A tyrosine on a strand, sharing its surface with several isoleucines, was the landmark of this site on the target, a protein containing the putative catalytic core domain of the NTP pyrophosphohydrolase MazG. All structures, and all verdicts on whether a mutation helped binding, were computed rather than measured.

Target sequence: MDLKEIQERNYQATVKRGLITAATTFDDFIDKIKEETLELIYSAEIDIRSGDIKYMFDELELSDIIITCFNMAKYYDIDIQKALEEKTLINETR

Starting nanobody: DVQLQESGGGSVQAGGSLTLSCTASGLDIILLVMGWYRQAPGKERELIATIVVGGKASYKDSVQGRFIITRDNTGDNTKSTVTLQMNRLKPEDTAVYYCNTENMITREQTWGQGTRVTVSS

Backbone model:
């Protein structure tokens, strides 16, 4: 399953649950990104038994942040694949 | 900036118990890894216990099962208090114990002034 299909399926599921509507605002997306970031922070663990400090977290919470950004891009008709490709080239040619 | 207030410590016979406390206040408290280092005479400072905002703790093997770290966050997330319950203390636990915070994002650390713990045989 590619990222475009992931974006589309998650967007449709979110709309079906009534969590994205015609009344959804920019601030609503920002608030959701903040909420998912807080959930990632609360999922954090530290392991010091190995002698090094190792940060661990719930990868599904990280995925929720990405999915929220994909939903926002879809809502605002942003081609996120194209934006990511352009940013990648910029970062590689710095 | 993060401000730390430490309390507890003192002297105890081997087999006894002590409690250390540390309260962090400031901005972005939920981003802090909190815990204790200790430094015995002639030894390097060592990390012995950590705890994150979600309550997950980790311990060095030498204290695992004897020390318990807990964390209580205020509802407005402006303060966190960590408590280190030290049980079945041994003479080798004698050290200065330093409360420490590390911001998970910036890696900036803040140190307490230290609390002496003495365990006599």
């Amino acid at each position: 399953m590619d990222l475009k299909e992931i974006q589309e399926r998650n967007y449709q599921a979110t709309v079906k649950r009534g969590l994205i509507t015609a009344a959804t605002t920019f601030d609503d997306f920002i608030d959701k990104i903040k909420e998912e970031t807080l959930e990632l922070i609360y999922s954090a663990e530290i392991d010091i038994r190995s002698g090094d400090i190792k940060y661990m977290f719930d990868e599904l919470e990280l995925s929720d942040i990405i999915i929220t950004c994909f939903n926002m891009a879809k809502y605002y008709d942003i081609d996120i694949q194209k934006a990511l490709e352009e940013k990648t080239l910029i970062n590689e040619t710095r | 900036d993060v401000q730390l207030q430490e309390s507890g410590g003192g002297s105890v016979q081997a087999g006894g118990s002590l409690t250390l406390s540390c309260t962090a206040s400031g901005l972005d408290i939920i981003l802090l890894v909190m815990g204790w280092y200790r430094q015995a005479p002639g030894k390097e400072r060592e990390l012995i216990a950590t705890i994150v905002v979600g309550g997950k703790a980790s311990y060095k093997d030498s204290v695992q099962g004897r020390f318990i770290i807990t964390r209580d966050n205020t509802g407005d997330n402006t303060k966190s208090t960590v408590t280190l319950q030290m049980n079945r203390l041994k003479p080798e636990d004698t050290a200065v114990y330093y409360c420490n915070t590390e911001n998970m994002i910036t890696r900036e650390q803040t140190w307490g002034q230290g609390t002496r713990v003495t365990v006599s045989s």

Numbering runs sequentially along each chain, not by an antibody scheme. At the start, that tyrosine, target Tyr55, met binder Val33 in CDR1 and Glu102, Met104 and Arg107 in CDR3, while CDR2 lay along target Glu45 to Ile48. Each mutant was compared with the parent sequence, meaning the best design up to that point.

T50K improved the modelled interface and was carried forward. In CDR2, Thr50 had touched only target Ile48, whereas lysine reached Ile46 too, probably by laying its long hydrocarbon stem across both. Binder Ser58 traded a hydrogen bond to the backbone of target Ile46 for packing against Ile46 and Asp47.

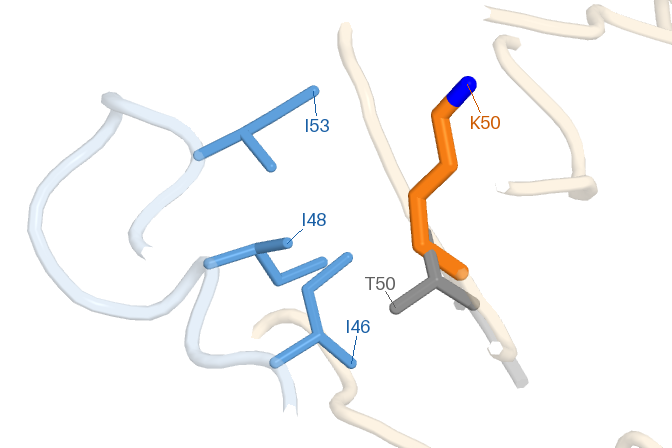
T50K beside target Ile46, Ile48 and Ile53, with the old side chain gray, the new one orange and target residues blue. In every panel, a dashed line is a polar contact in that particular model; the discussion ignores those that don't recur across predictions.

With K56L, the modelled interface deteriorated sharply. Lys56 in CDR2 had rested on target Glu45 and formed a salt bridge with it, and the mutant could not be placed reliably. A purely hydrophobic side chain may be a poor neighbour for that acidic residue.

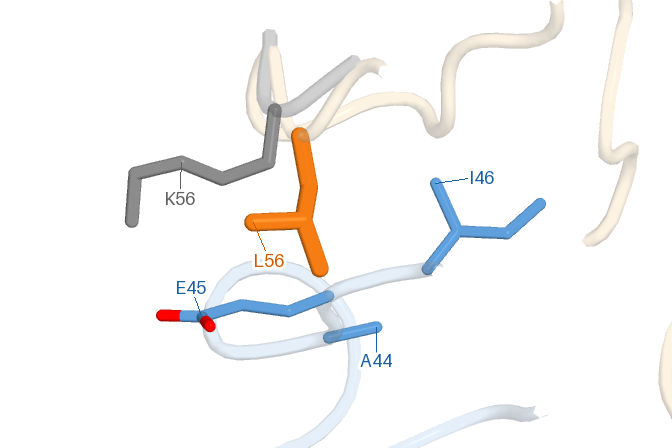
K56L laid onto the parent's pose, near target Ala44, Glu45 and Ile46.

V52L and K56S together improved the modelled interface, giving a new parent sequence. In CDR2, Val52 had contacted target Ile46 alone, and leucine added Ala44, Glu45 and Tyr55. Binder Ser56 gave up the salt bridge, evidently dispensable here, but stayed against target Glu45 and hydrogen-bonded to the Ile46 backbone. Binder Lys50 took over from Leu47 on target Ile53, and binder Met104 reached target Phe57. Neither mutation could be credited separately.

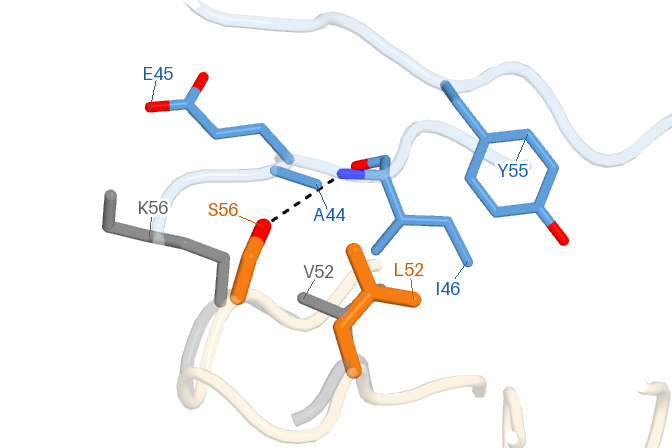
V52L and K56S with target Ala44, Glu45, Ile46 and Tyr55.

E102Q left the modelled interface essentially unchanged and was not kept. By now Glu102 in CDR3 only grazed target Ile53 and Tyr55, and glutamine did likewise, suggesting that the charge mattered little in this parent.

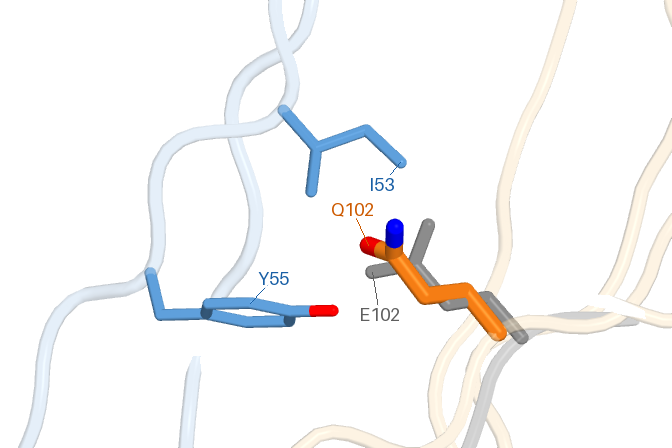
E102Q near target Ile53 and Tyr55.

L32Y made the modelled interface deteriorate. Neither side chain at this CDR1 position held a lasting contact with the target, yet binder Leu31 lost target Ile41 and binder Lys50 lost target Ile53. The larger ring may have acted indirectly by shifting the loop.

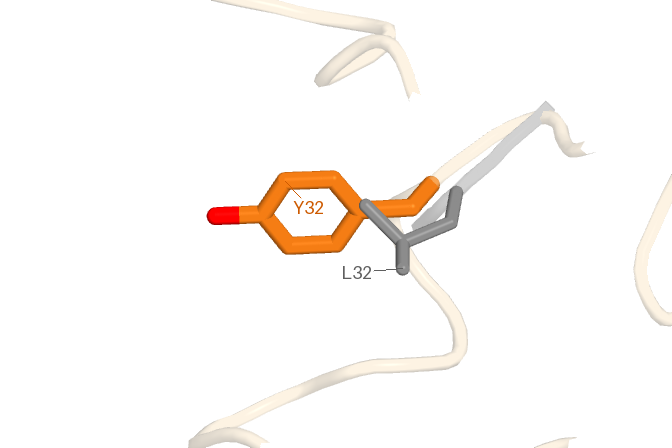
L32Y, with no target residue close enough to draw.

The double mutant L52R and G54R brought a severe deterioration, with no dependable bound model. In the parent's CDR2, Leu52 had nestled against target Ala44, Glu45, Ile46 and Tyr55, and Gly54 had skimmed target Tyr42. Two long cations plausibly suited this largely hydrophobic surface badly, though either might have been responsible.

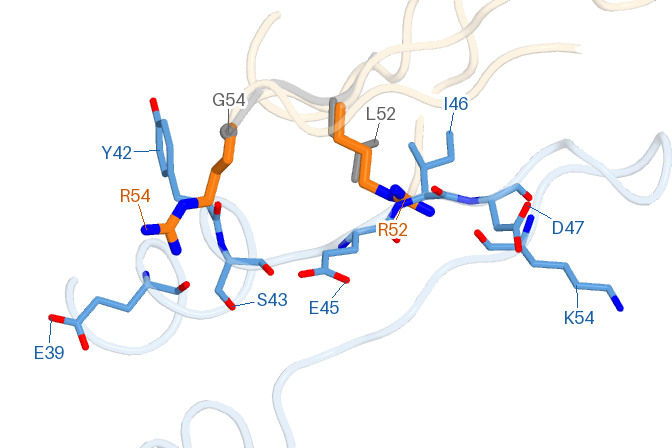
L52R and G54R laid onto the parent's pose, among target residues including Tyr42, Glu45, Ile46 and Asp47.

The modelled interface also deteriorated with L31G. Leu31 in CDR1 had leaned on Ile41 of the target helix, and glycine, lacking a side chain, made no steady contact. Binder Met104 lost target Phe57 as well. The leucine probably helped secure this edge of the site.

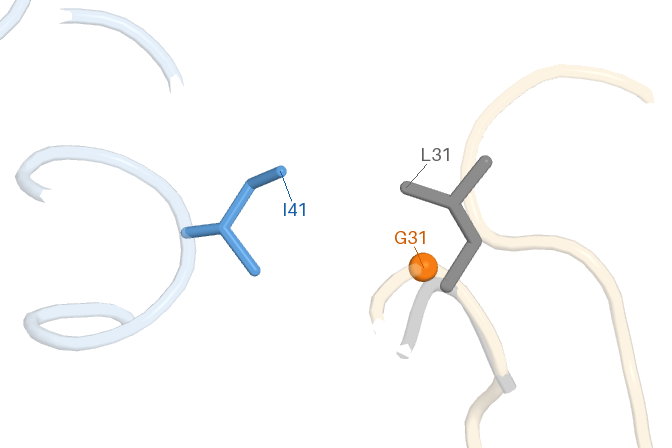
L31G opposite target Ile41.

Combining L52F in CDR2 with E102I in CDR3 made the modelled interface far worse, and no convincing pose emerged. Phenylalanine may have been too bulky for the leucine's place against target Ile46 and Tyr55. Isoleucine also removed a polar group near that tyrosine, and the two effects could not be separated.

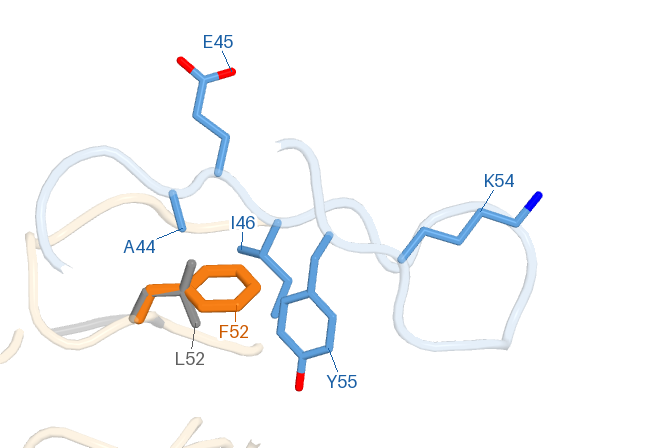
L52F laid onto the parent's pose, with target Ala44, Glu45, Ile46, Lys54 and Tyr55.

G54F caused a large deterioration. Where the CDR2 glycine had hardly met target Tyr42, phenylalanine packed against both Ile41 and Tyr42. However, binder Leu31, Leu52 and Val53 lost their respective contacts with target Ile41, Tyr55 and Tyr42. The ring seemed to win its place by displacing neighbours that already fitted well.

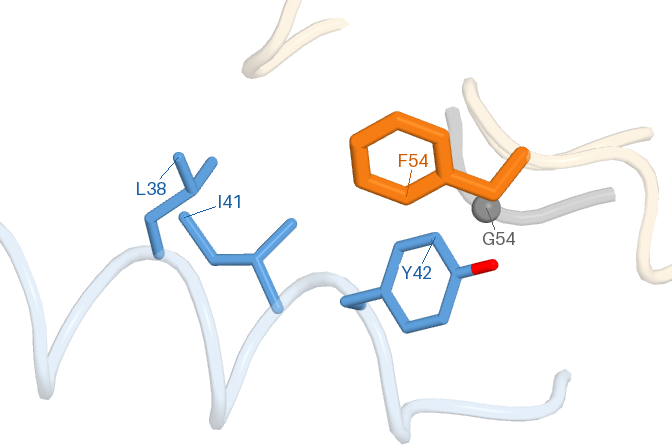
G54F beside target Leu38, Ile41 and Tyr42.

Y59W gave a poorer modelled interface. At this CDR2 position, tyrosine and tryptophan alike only brushed target Ile48 and Arg49, so the contacts did not explain the decline.

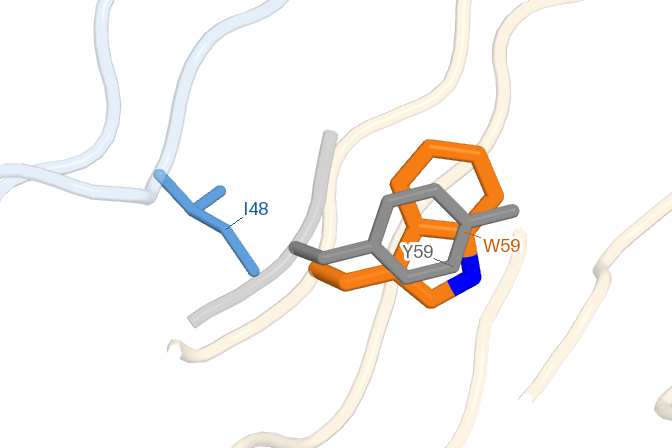
Y59W near target Ile48.

When V33F was paired with S58K, the modelled interface deteriorated greatly and the binder's placement became uncertain. Val33 in CDR1 had sat against target Tyr55, while Ser58 in CDR2 had lain along target Ile46, Asp47 and Ile48, hydrogen-bonding to the Ile48 backbone. Both replacements were much larger, and either could have prevented that close approach.

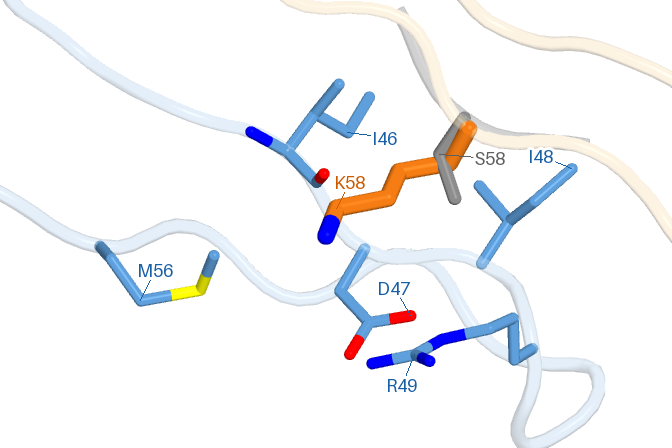
S58K laid onto the parent's pose, with target Ile46, Asp47, Ile48, Arg49 and Met56.

K50Y led to a steep deterioration, leaving no trustworthy pose. Binder Lys50 had spanned target Ile46, Ile48 and Ile53. Since both the small threonine and the flexible lysine had been accommodated, a broad, rigid ring was probably an awkward shape here.

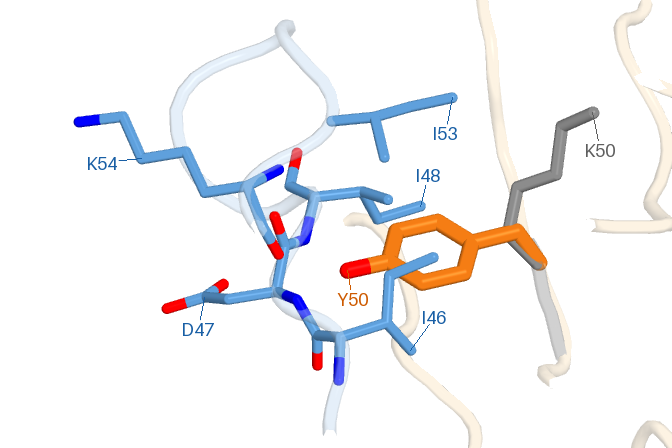
K50Y laid onto the parent's pose, among target residues including Ile46, Ile48 and Ile53.

With L52M and V53L, the modelled interface deteriorated heavily. Both CDR2 positions kept their target partners: Ala44, Glu45, Ile46 and Tyr55 for the methionine, and Tyr42 for the leucine. Binder Leu47 regained target Ile53, but binder Leu31 and Met104 lost target Ile41 and Phe57, respectively. This hinted at a shifted fit, without fully explaining so large an effect or identifying the mutation responsible.

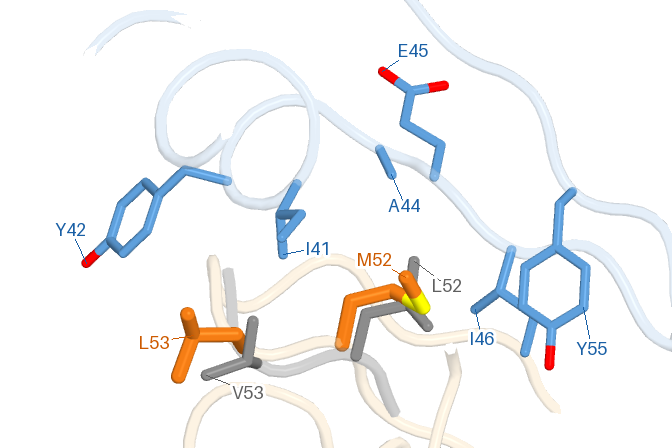
L52M and V53L with target Ile41, Tyr42, Ala44, Glu45, Ile46 and Tyr55.

L52Y produced a far poorer modelled interface, and the leucine's packing on target Ala44, Glu45, Ile46 and Tyr55 gave way to an unreliable pose. As a single mutation, it offered more direct evidence that binder position 52 may lack room for an aromatic ring.

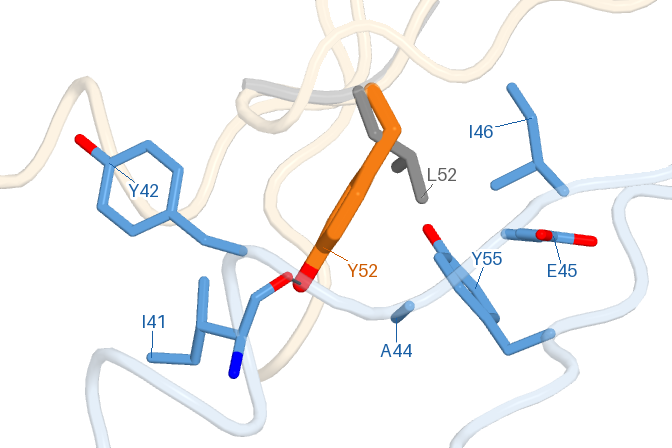
L52Y among target Ile41, Tyr42, Ala44, Glu45, Ile46 and Tyr55.

G54V with M104Y made the modelled interface deteriorate drastically, and no binding arrangement was predicted with confidence. Gly54 in CDR2 had been just within reach of target Tyr42, and Met104 in CDR3 had rested on target Tyr55 and Phe57. Valine may have crowded or strained the loop, or tyrosine may have fitted less readily than pliable methionine.

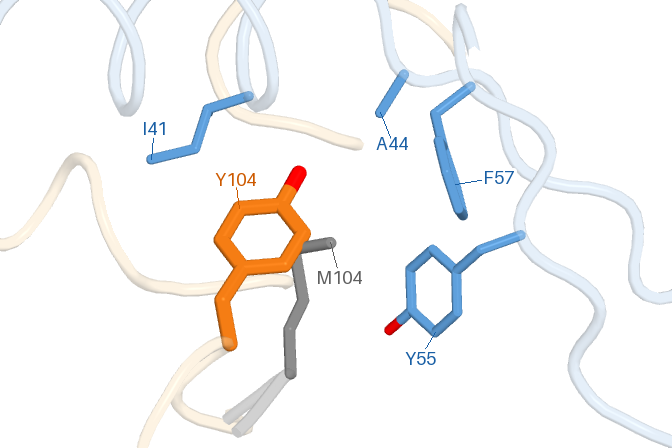
M104Y with target Ile41, Ala44, Tyr55 and Phe57.

V33S improved the modelled interface and was kept. Like valine, serine at this CDR1 position packed against target Tyr55, but it added a hydrogen bond, a likely source of the gain. Binder Ile30, Leu47 and Glu102 picked up packing on target Ile41, Ile53 and Tyr55, respectively, while binder Lys50 released target Ile53.

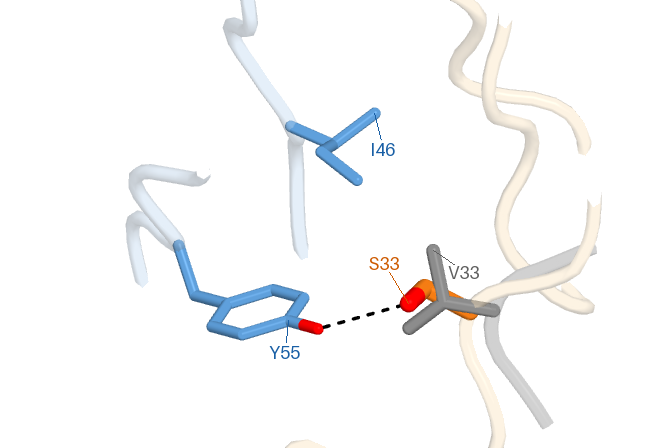
V33S beside target Ile46 and Tyr55.

The best design overall carried V33S, T50K, V52L and K56S. Its modelled interface was confidently predicted and greatly improved over the start.

Final nanobody: DVQLQESGGGSVQAGGSLTLSCTASGLDIILLSMGWYRQAPGKERELIAKILVGGSASYKDSVQGRFIITRDNTGDNTKSTVTLQMNRLKPEDTAVYYCNTENMITREQTWGQGTRVTVSS

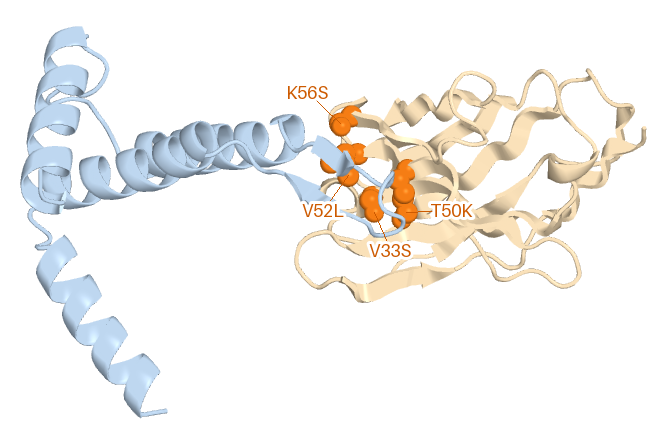
The final complex, with the target pale blue, the binder pale orange and side chains that differ from the start as orange spheres.

The predictions favored a binder that surrounded target Tyr55 with both packing and hydrogen bonds. Binder Ser33 and Glu102 supplied the hydrogen bonds, while Leu52, Met104 and Arg107 added packing, with the methionine extending to target Ile41, Ala44 and Phe57. Along target Glu45 to Ile48, the preferred binder had a long, flexible side chain at 50, leucine at 52, and small polar residues at 56 and 58 that bonded to the target backbone, with framework Leu47 covering target Ile48 and Ile53. At the helix, it placed aliphatic Ile30 and Leu31 on target Ile41 and Val53 on target Tyr42, and kept glycine at 54.

The predictions weighed most clearly against aromatic rings at binder positions 50, 52 and 54 and leucine at 56. They also disfavored removing the side chain at 31 or enlarging those at 32 and 59. Overall, they favored aliphatic packing and short polar side chains that made hydrogen bonds over added bulk that cost existing contacts.